# Reading an antibody interface on methionine–tRNA ligase

The starting design is an antibody Fv, modelled against a surface of strands and loops on a bacterial methionine–tRNA ligase. The target sequence may represent a single domain of the enzyme.

Target: MARPIPGVLDVFSIHKKSCLGEVVVSEETETQEGESVESTALISFEDFTKVELRTARVLEVEPHPKADRLWLLKIDGGDEQRQIVAGVRSHYTADELLGKTIIVVWNLQPAKIRGVESRGMLLAVQDGEVVRLMGPDGKVAPGCRVG

Starting design: VH: QVQLQQSGADLVRPGASVKLSCTASGFAMTDHMIHWVKQRPEQGLEWIGRIFADEGDTKYAPKFQDKATLTADTSSNTAYLQLSSLTSEDTAVYYCGRDIFNPSWGQGTTLTVSS VL: DIVMTQSQKLMSTSVGDRVSITCKASQIVHNDVAWYQQKPGQSPKPLIYLAKWLHTGVPDRFTGSGSGTDFTLTINNVQSDDLADYFCLQNKKFRLTFGAGTKLELK

Predicted starting complex, target first:
Amino acid sequence: MARPIPGVLDVFSIHKKSCLGEVVVSEETETQEGESVESTALISFEDFTKVELRTARVLEVEPHPKADRLWLLKIDGGDEQRQIVAGVRSHYTADELLGKTIIVVWNLQPAKIRGVESRGMLLAVQDGEVVRLMGPDGKVAPGCRVG
Amino acid sequence: QVQLQQSGADLVRPGASVKLSCTASGFAMTDHMIHWVKQRPEQGLEWIGRIFADEGDTKYAPKFQDKATLTADTSSNTAYLQLSSLTSEDTAVYYCGRDIFNPSWGQGTTLTVSS
Amino acid sequence: DIVMTQSQKLMSTSVGDRVSITCKASQIVHNDVAWYQQKPGQSPKPLIYLAKWLHTGVPDRFTGSGSGTDFTLTINNVQSDDLADYFCLQNKKFRLTFGAGTKLELK
Repeated sequence: MARPIPGVLDVFSIHKKSCLGEVVVSEETETQEGESVESTALISFEDFTKVELRTARVLEVEPHPKADRLWLLKIDGGDEQRQIVAGVRSHYTADELLGKTIIVVWNLQPAKIRGVESRGMLLAVQDGEVVRLMGPDGKVAPGCRVG
Repeated sequence: QVQLQQSGADLVRPGASVKLSCTASGFAMTDHMIHWVKQRPEQGLEWIGRIFADEGDTKYAPKFQDKATLTADTSSNTAYLQLSSLTSEDTAVYYCGRDIFNPSWGQGTTLTVSS
Repeated sequence: DIVMTQSQKLMSTSVGDRVSITCKASQIVHNDVAWYQQKPGQSPKPLIYLAKWLHTGVPDRFTGSGSGTDFTLTINNVQSDDLADYFCLQNKKFRLTFGAGTKLELK
């Protein structure tokens, strides 16, 4: 498993290898409560609606120019195409990703990940050592609202 | 090795239609987006459209919406550009290419429309 | 459509010089800009993607810069082999649009 990279929202940088695991920081932390270091505080519906999730189609997959464990993806979000950086290279080949419809956090603040600006984050599930991308269970257009 | 081989030069009359081909080797065309681009003599490049061959999903520039038809034959790993109702303005070199970040281009097909 | 404007159609230079070719987008395209080189009778050759990243095999005397709407391709230590047409393009929209090109020639 690759080390987390600063500035990358890596849902799998955590210590846990179960489907209940979540992105968590701390390995040097002496004590971890239950499922995560974060409180499981409730959020309001208004807070949830601040997150823009949408479907996107993977148009192109290239090795990240500076990191051999990252993919550079060009994705179609319906109204524009953009790049994102994704840490699923040990789990998906380029051919497996091409043409997939994925779920993307579209309004995530851009981040430079090993020098490449990433303008969104795909969602994935980690079940132990298995990683699977989230997507619709049937064909839909890119740029659809997810709610 | 990724290669795109385009059909040879063609000379056609105004009013006719033509179908230009672009055959891929070294990759499955169904896994990639294929673009078509027009370049007139002494001029820049104009994007015609693209096809995602797996589903036949196409998008066109508005200028080419009624001029061009993109298709693909997955069994022959070949994409096609059909141009209809040809005029002298269609005289150009036509390129196929794949991808955006790391594109591969065909060698181009010269089309001459002349009476 | 997003218009990509290369205001300089022709630039004259000498071997060893530094040349900057500019490209302006009619609306924000972030860093979704590529640069291509084309010599007579040849297919376009990709130089730069995402405004600044060099394609494999491109000499590091080529550099790309800019974001948003203003972009620059800089060629340091111009060589005779660099005499060509140079095009920018944007790929933020599925309708790719290209600059009209800048021809680089020797004085």

Every structure here, and every verdict on binding, comes from a computer prediction and not from a measurement. The prefixes H: and L: mark the binder's heavy and light chains, residues without a prefix belong to the target, and numbering runs sequentially along each chain.

At the centre, CDR-H3 hydrogen-bonds through its backbone to E60 and lays H:F101 among E60, E62, L72, L73, K74 and Q83. CDR-H2 gathers around R57, while CDR-H1 lies near L59 and D95. The light chain meets K74, Q81 and Q83, and L:W53 reaches out to P65, K66, G115 and V116. Each step mutates the best design so far, which we call the template.

## H:D31K

Will the target be bound less tightly after H:D31K? No, the prediction is that it is bound more tightly.

The aspartate in CDR-H1 holds a negative charge close to the target's D95. Lysine removes that pairing and rests against L98, a contact that suits the hydrocarbon part of its side chain. Relief of repulsion and new packing may both contribute. H:D31K joins the template.

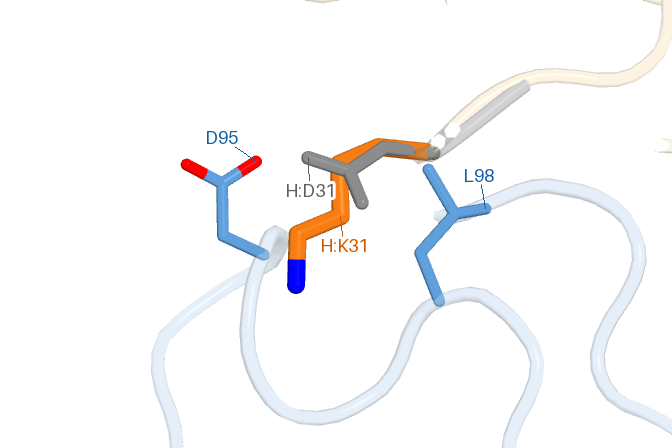
H:D31K near D95 and L98, with the old side chain in gray, the new one in orange and target residues in blue. Dashes in these pictures mark polar contacts in a single prediction; the text follows the consensus of the predictions, so the two can differ.

## H:I100L

If H:I100L goes into the binder, is the complex more or less stable? About equally stable, as modelled.

In CDR-H3, leucine does what isoleucine does: its backbone hydrogen-bonds to E60 and its side chain leans on K74. Between these equally sized hydrophobic residues, the position of the branch seems to matter little. The template keeps isoleucine.

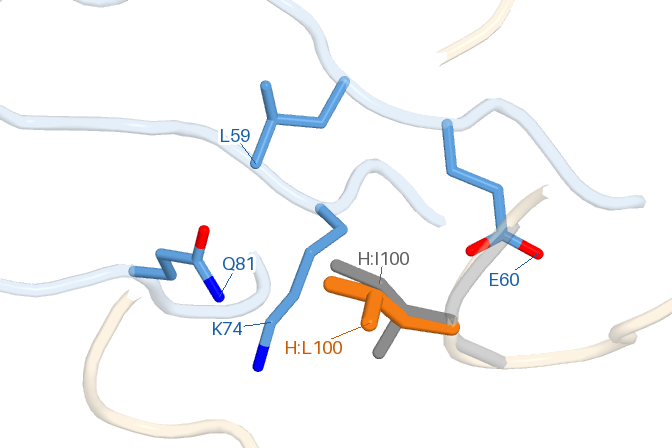
H:I100L with target residues L59, E60, K74 and Q81.

## H:F52L/L:F94L

Weaker or stronger: the binder with H:F52L/L:F94L? Weaker, by prediction.

The ring of H:F52 in CDR-H2 spans R57 and L59, whereas leucine reaches only R57. In CDR-L3, leucine settles against Q81, which L:F94 only grazes. Losing hydrophobic contact with L59 is a plausible cost, but the mutations arrive together and we cannot separate their effects. Neither is kept.

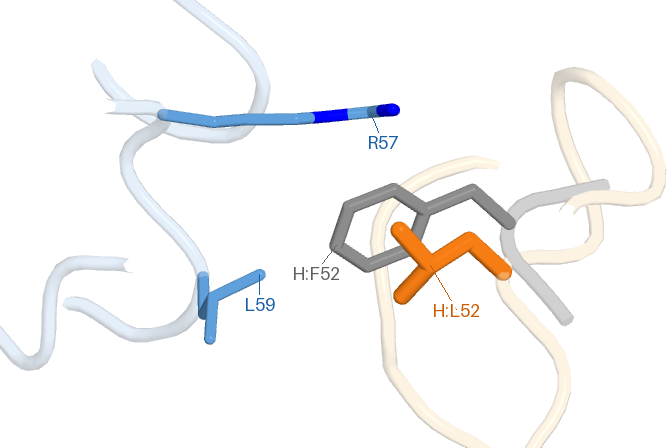
H:F52L beside target residues R57 and L59.

## H:I100F/H:N102I

Does the hold on the target loosen after H:I100F/H:N102I? Yes, it is predicted to loosen greatly.

In the template, both CDR-H3 residues make backbone hydrogen bonds to E60, with H:I100 against K74 and H:N102 against E62. The variant cannot be placed reliably on the target, so we have no new contacts to read. A bulky ring might crowd the loop, and isoleucine might suit the acidic surroundings poorly, but these are conjectures. The template stands.

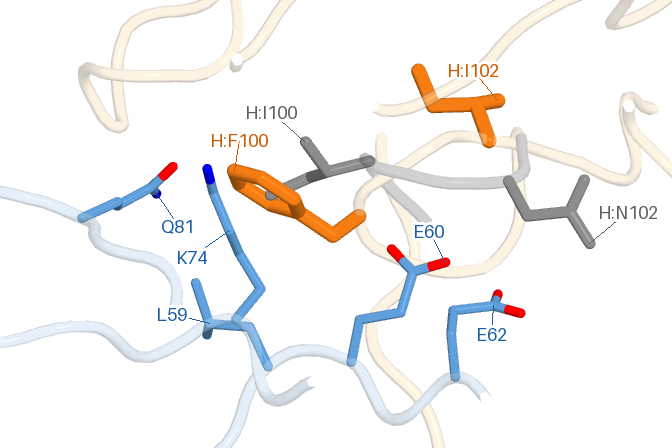
H:I100F/H:N102I with target residues L59, E60, E62, K74 and Q81.

## L:D32S/L:N91D

With L:D32S/L:N91D, would the complex be more or less stable? It is computed to be more stable.

Follow the negative charge. In the template, L:D32 of CDR-L1 forms a salt bridge with K74. Serine gives this up and only brushes K74, Q81 and Q83. The new L:D91 in CDR-L3 takes over the bridge, lies against K74 and retains the backbone hydrogen bonds to K74 and Q81. Elsewhere, H:F101 loses touch with L73.

The lysine may be better served by a carboxylate at this new position, although neither mutation is tested alone. Both enter the template.

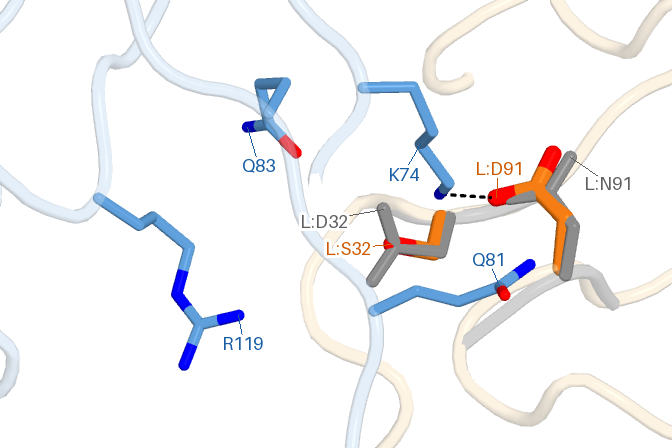
L:D32S/L:N91D among target residues K74, Q81, Q83 and R119.

## H:H32F

Is the binder weaker or stronger with H:H32F? Neither, in the prediction.

Histidine and phenylalanine each set a ring against L98 from CDR-H1. Making that ring more hydrophobic brings no new partner and apparently little advantage, so histidine stays.

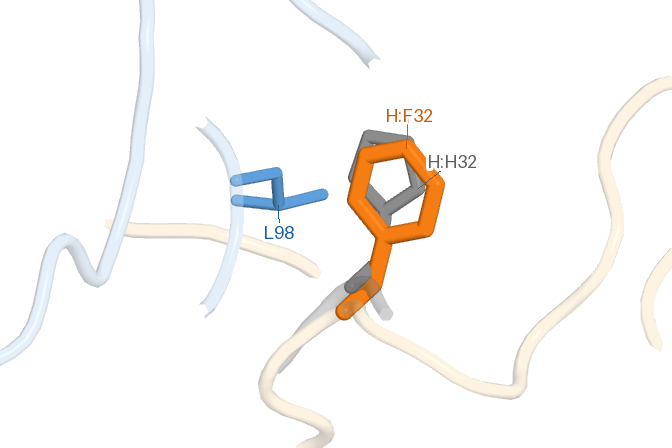
H:H32F next to the target's L98.

## H:D57P

Will the target be held less tightly after H:D57P? No, computed binding is about as tight as before.

Proline gives up this CDR-H2 position's salt bridge with R57 and finds no lasting partner of its own. Meanwhile, H:R50 gains a salt bridge with D76 and a hydrogen bond to Q81. These gains may offset the loss, which is why we look beyond the mutated residue. The template retains aspartate.

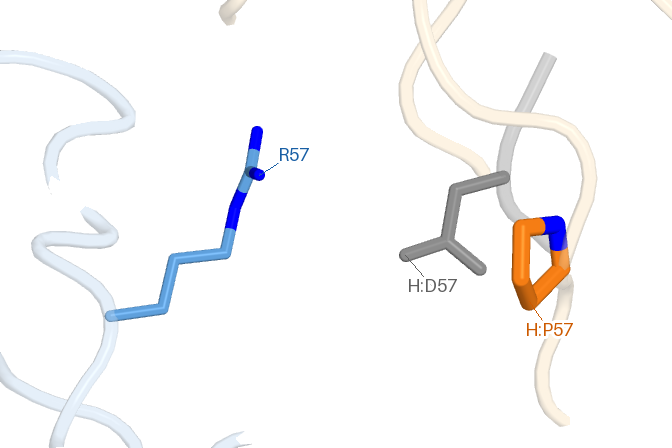
H:D57P next to the target's R57.

## L:L50Y/L:K93S

If we introduce L:L50Y/L:K93S, does the complex become more or less stable? Much less stable, according to the model.

L:L50 in CDR-L2 nestles against L72 and Q83. Tyrosine keeps Q83 and hydrogen-bonds to E117, but leaves L72. In CDR-L3, L:K93S trades a hydrogen bond to the backbone of D79 for one from its own backbone to Q81.

The heavy chain is affected too: H:I100 loses contact with K74, and H:D99 no longer sits close to E62. The new polar contacts perhaps fail to repay the lost packing, though we cannot blame either mutation alone. Both are set aside.

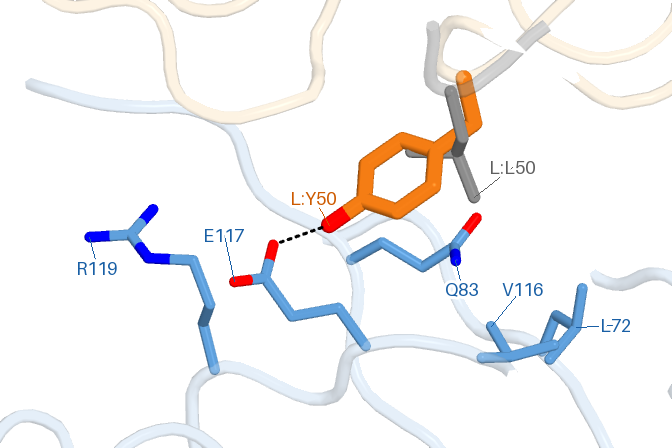
L:L50Y with target residues L72, Q83, V116, E117 and R119.

## L:F94Y

Weaker or stronger with L:F94Y? Neither is expected.

With or without the hydroxyl, this CDR-L3 ring only skims Q81. The added group finds no hydrogen-bond partner on the target, which fits the unchanged outcome. Phenylalanine remains.

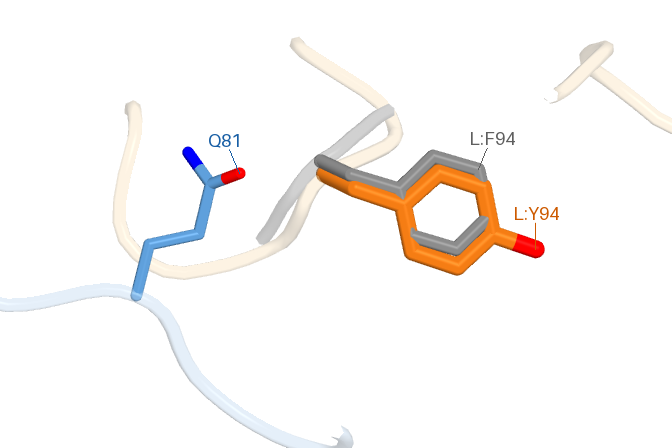
L:F94Y near the target's Q81.

## H:I100G/L:L50I

Is the target bound less tightly after H:I100G/L:L50I? Yes, far less tightly in the prediction.

L:I50 preserves the contacts with L72 and Q83. Glycine in CDR-H3, however, makes only glancing contact with E60 and K74. Nearby, H:N102 loses its backbone hydrogen bond to E60 and its contact with E62. H:F101 regains L73 and H:D99 no longer crowds E62, evidently without making up the difference.

Glycine removes a side chain and frees the backbone, so a loosened CDR-H3 is a reasonable reading, but the light-chain mutation may contribute. The template is unchanged.

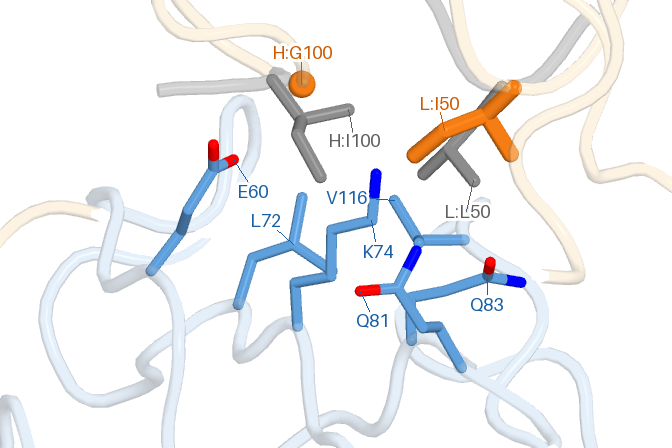
H:I100G/L:L50I with target residues E60, L72, K74, Q81, Q83 and V116.

## L:N31L

Would L:N31L make the complex more or less stable? Its predicted stability is about the same.

This CDR-L1 asparagine hydrogen-bonds to Q83. Leucine's side chain cannot, and it lies against E117 instead. The exchange looks roughly even, and the template keeps asparagine.

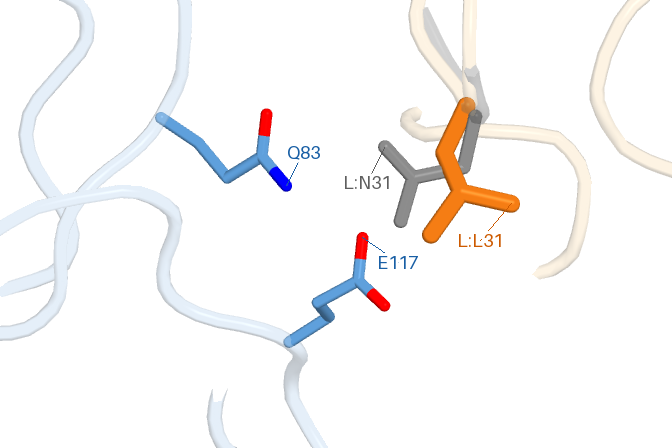
L:N31L with target residues Q83 and E117.

## L:Y49T

Does L:Y49T give a weaker or a stronger binder? A weaker one, as computed.

This framework tyrosine has only slight contact with P65 and L72, and threonine makes no consistent contact with the target. H:F101 picks up L73 again. Such small changes do not readily explain the result; the ring may help support the neighbouring loops. Tyrosine stays.

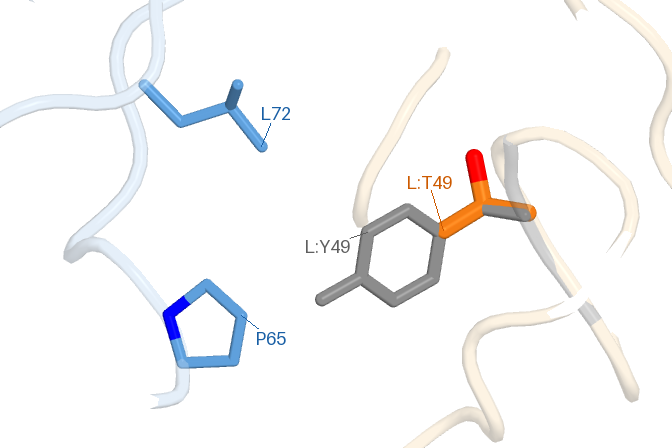
L:Y49T near target residues P65 and L72.

## H:F52E/H:F101Y

Will binding be less tight after H:F52E/H:F101Y? Yes, it is predicted to be far less tight.

In the template, H:F52 covers R57 and L59, while H:F101 fits among E60, E62, L72, K74 and Q83. No trustworthy arrangement emerges for the variant. Glutamate removes an aromatic surface beside the already acidic H:E55 and H:D57, and tyrosine brings a hydroxyl into a closely surrounded site. Either could be costly, and neither is carried forward.

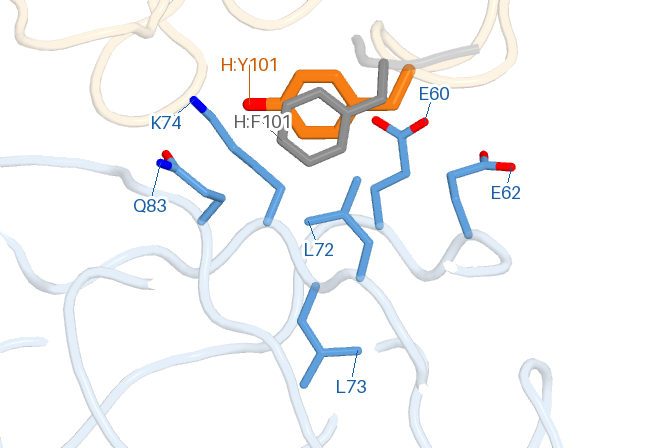
H:F101Y, laid onto the earlier design's pose, among target residues E60, E62, L72, L73, K74 and Q83.

## H:I100S/L:F94R

If the binder takes on H:I100S/L:F94R, is the complex more or less stable? The modelled complex is much less stable.

Serine keeps the backbone bond to E60 and adds hydrogen bonds to E60 and K74, in place of isoleucine's packing against K74. Arginine in CDR-L3 forms a salt bridge with D76, hydrogen-bonds to the backbone of G78 and lies along G78 and Q81.

Now look at the neighbours. H:F101 regains L73 but loses Q83, H:N102 loses its backbone bond to E60, and L:D91 loses its backbone bond to K74. Polar groups must shed water to pair up, and here they may also disturb the centre of the interface. We cannot apportion the effect, and neither mutation is kept.

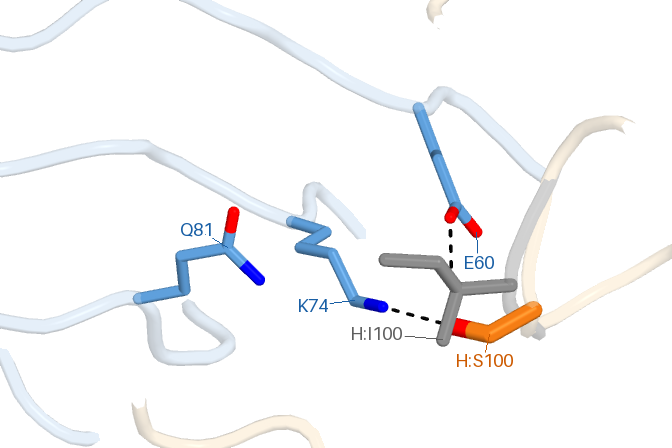
H:I100S with target residues E60, K74 and Q81.

## The resulting design

The best design overall carries H:D31K/L:D32S/L:N91D. It is predicted to bind far better than the starting design, and its interface is modelled with confidence.

Final design: VH: QVQLQQSGADLVRPGASVKLSCTASGFAMTKHMIHWVKQRPEQGLEWIGRIFADEGDTKYAPKFQDKATLTADTSSNTAYLQLSSLTSEDTAVYYCGRDIFNPSWGQGTTLTVSS VL: DIVMTQSQKLMSTSVGDRVSITCKASQIVHNSVAWYQQKPGQSPKPLIYLAKWLHTGVPDRFTGSGSGTDFTLTINNVQSDDLADYFCLQDKKFRLTFGAGTKLELK

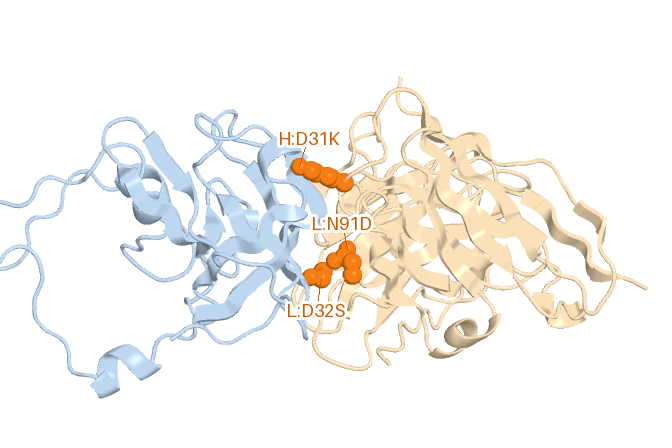
The whole final complex, with the target in pale blue, the binder in pale orange and the side chains that differ from the start as orange spheres.

What, then, does this target want from a binder? The predictions favor a CDR-H3 whose backbone stays bonded to E60 through H:I100, H:F101 and H:N102. They favor a medium-sized aliphatic side chain at H:100, either isoleucine or leucine, against K74. The best design also keeps H:F101 at the centre, H:F52 across R57 and L59, and L:L50 against L72, although these were only changed in pairs. L:Y49 is worth preserving despite its slight contact.

For charge, the predictions favor lysine over aspartate at H:31, near D95 and L98, and an aspartate at L:91 to meet K74, together with serine at L:32. The single mutations tried at H:32, H:57, L:31 and L:94 make little difference.

They argue against the combinations that put glycine, serine or phenylalanine at H:100, and against collecting new polar contacts at the expense of the central packing and backbone hydrogen bonds.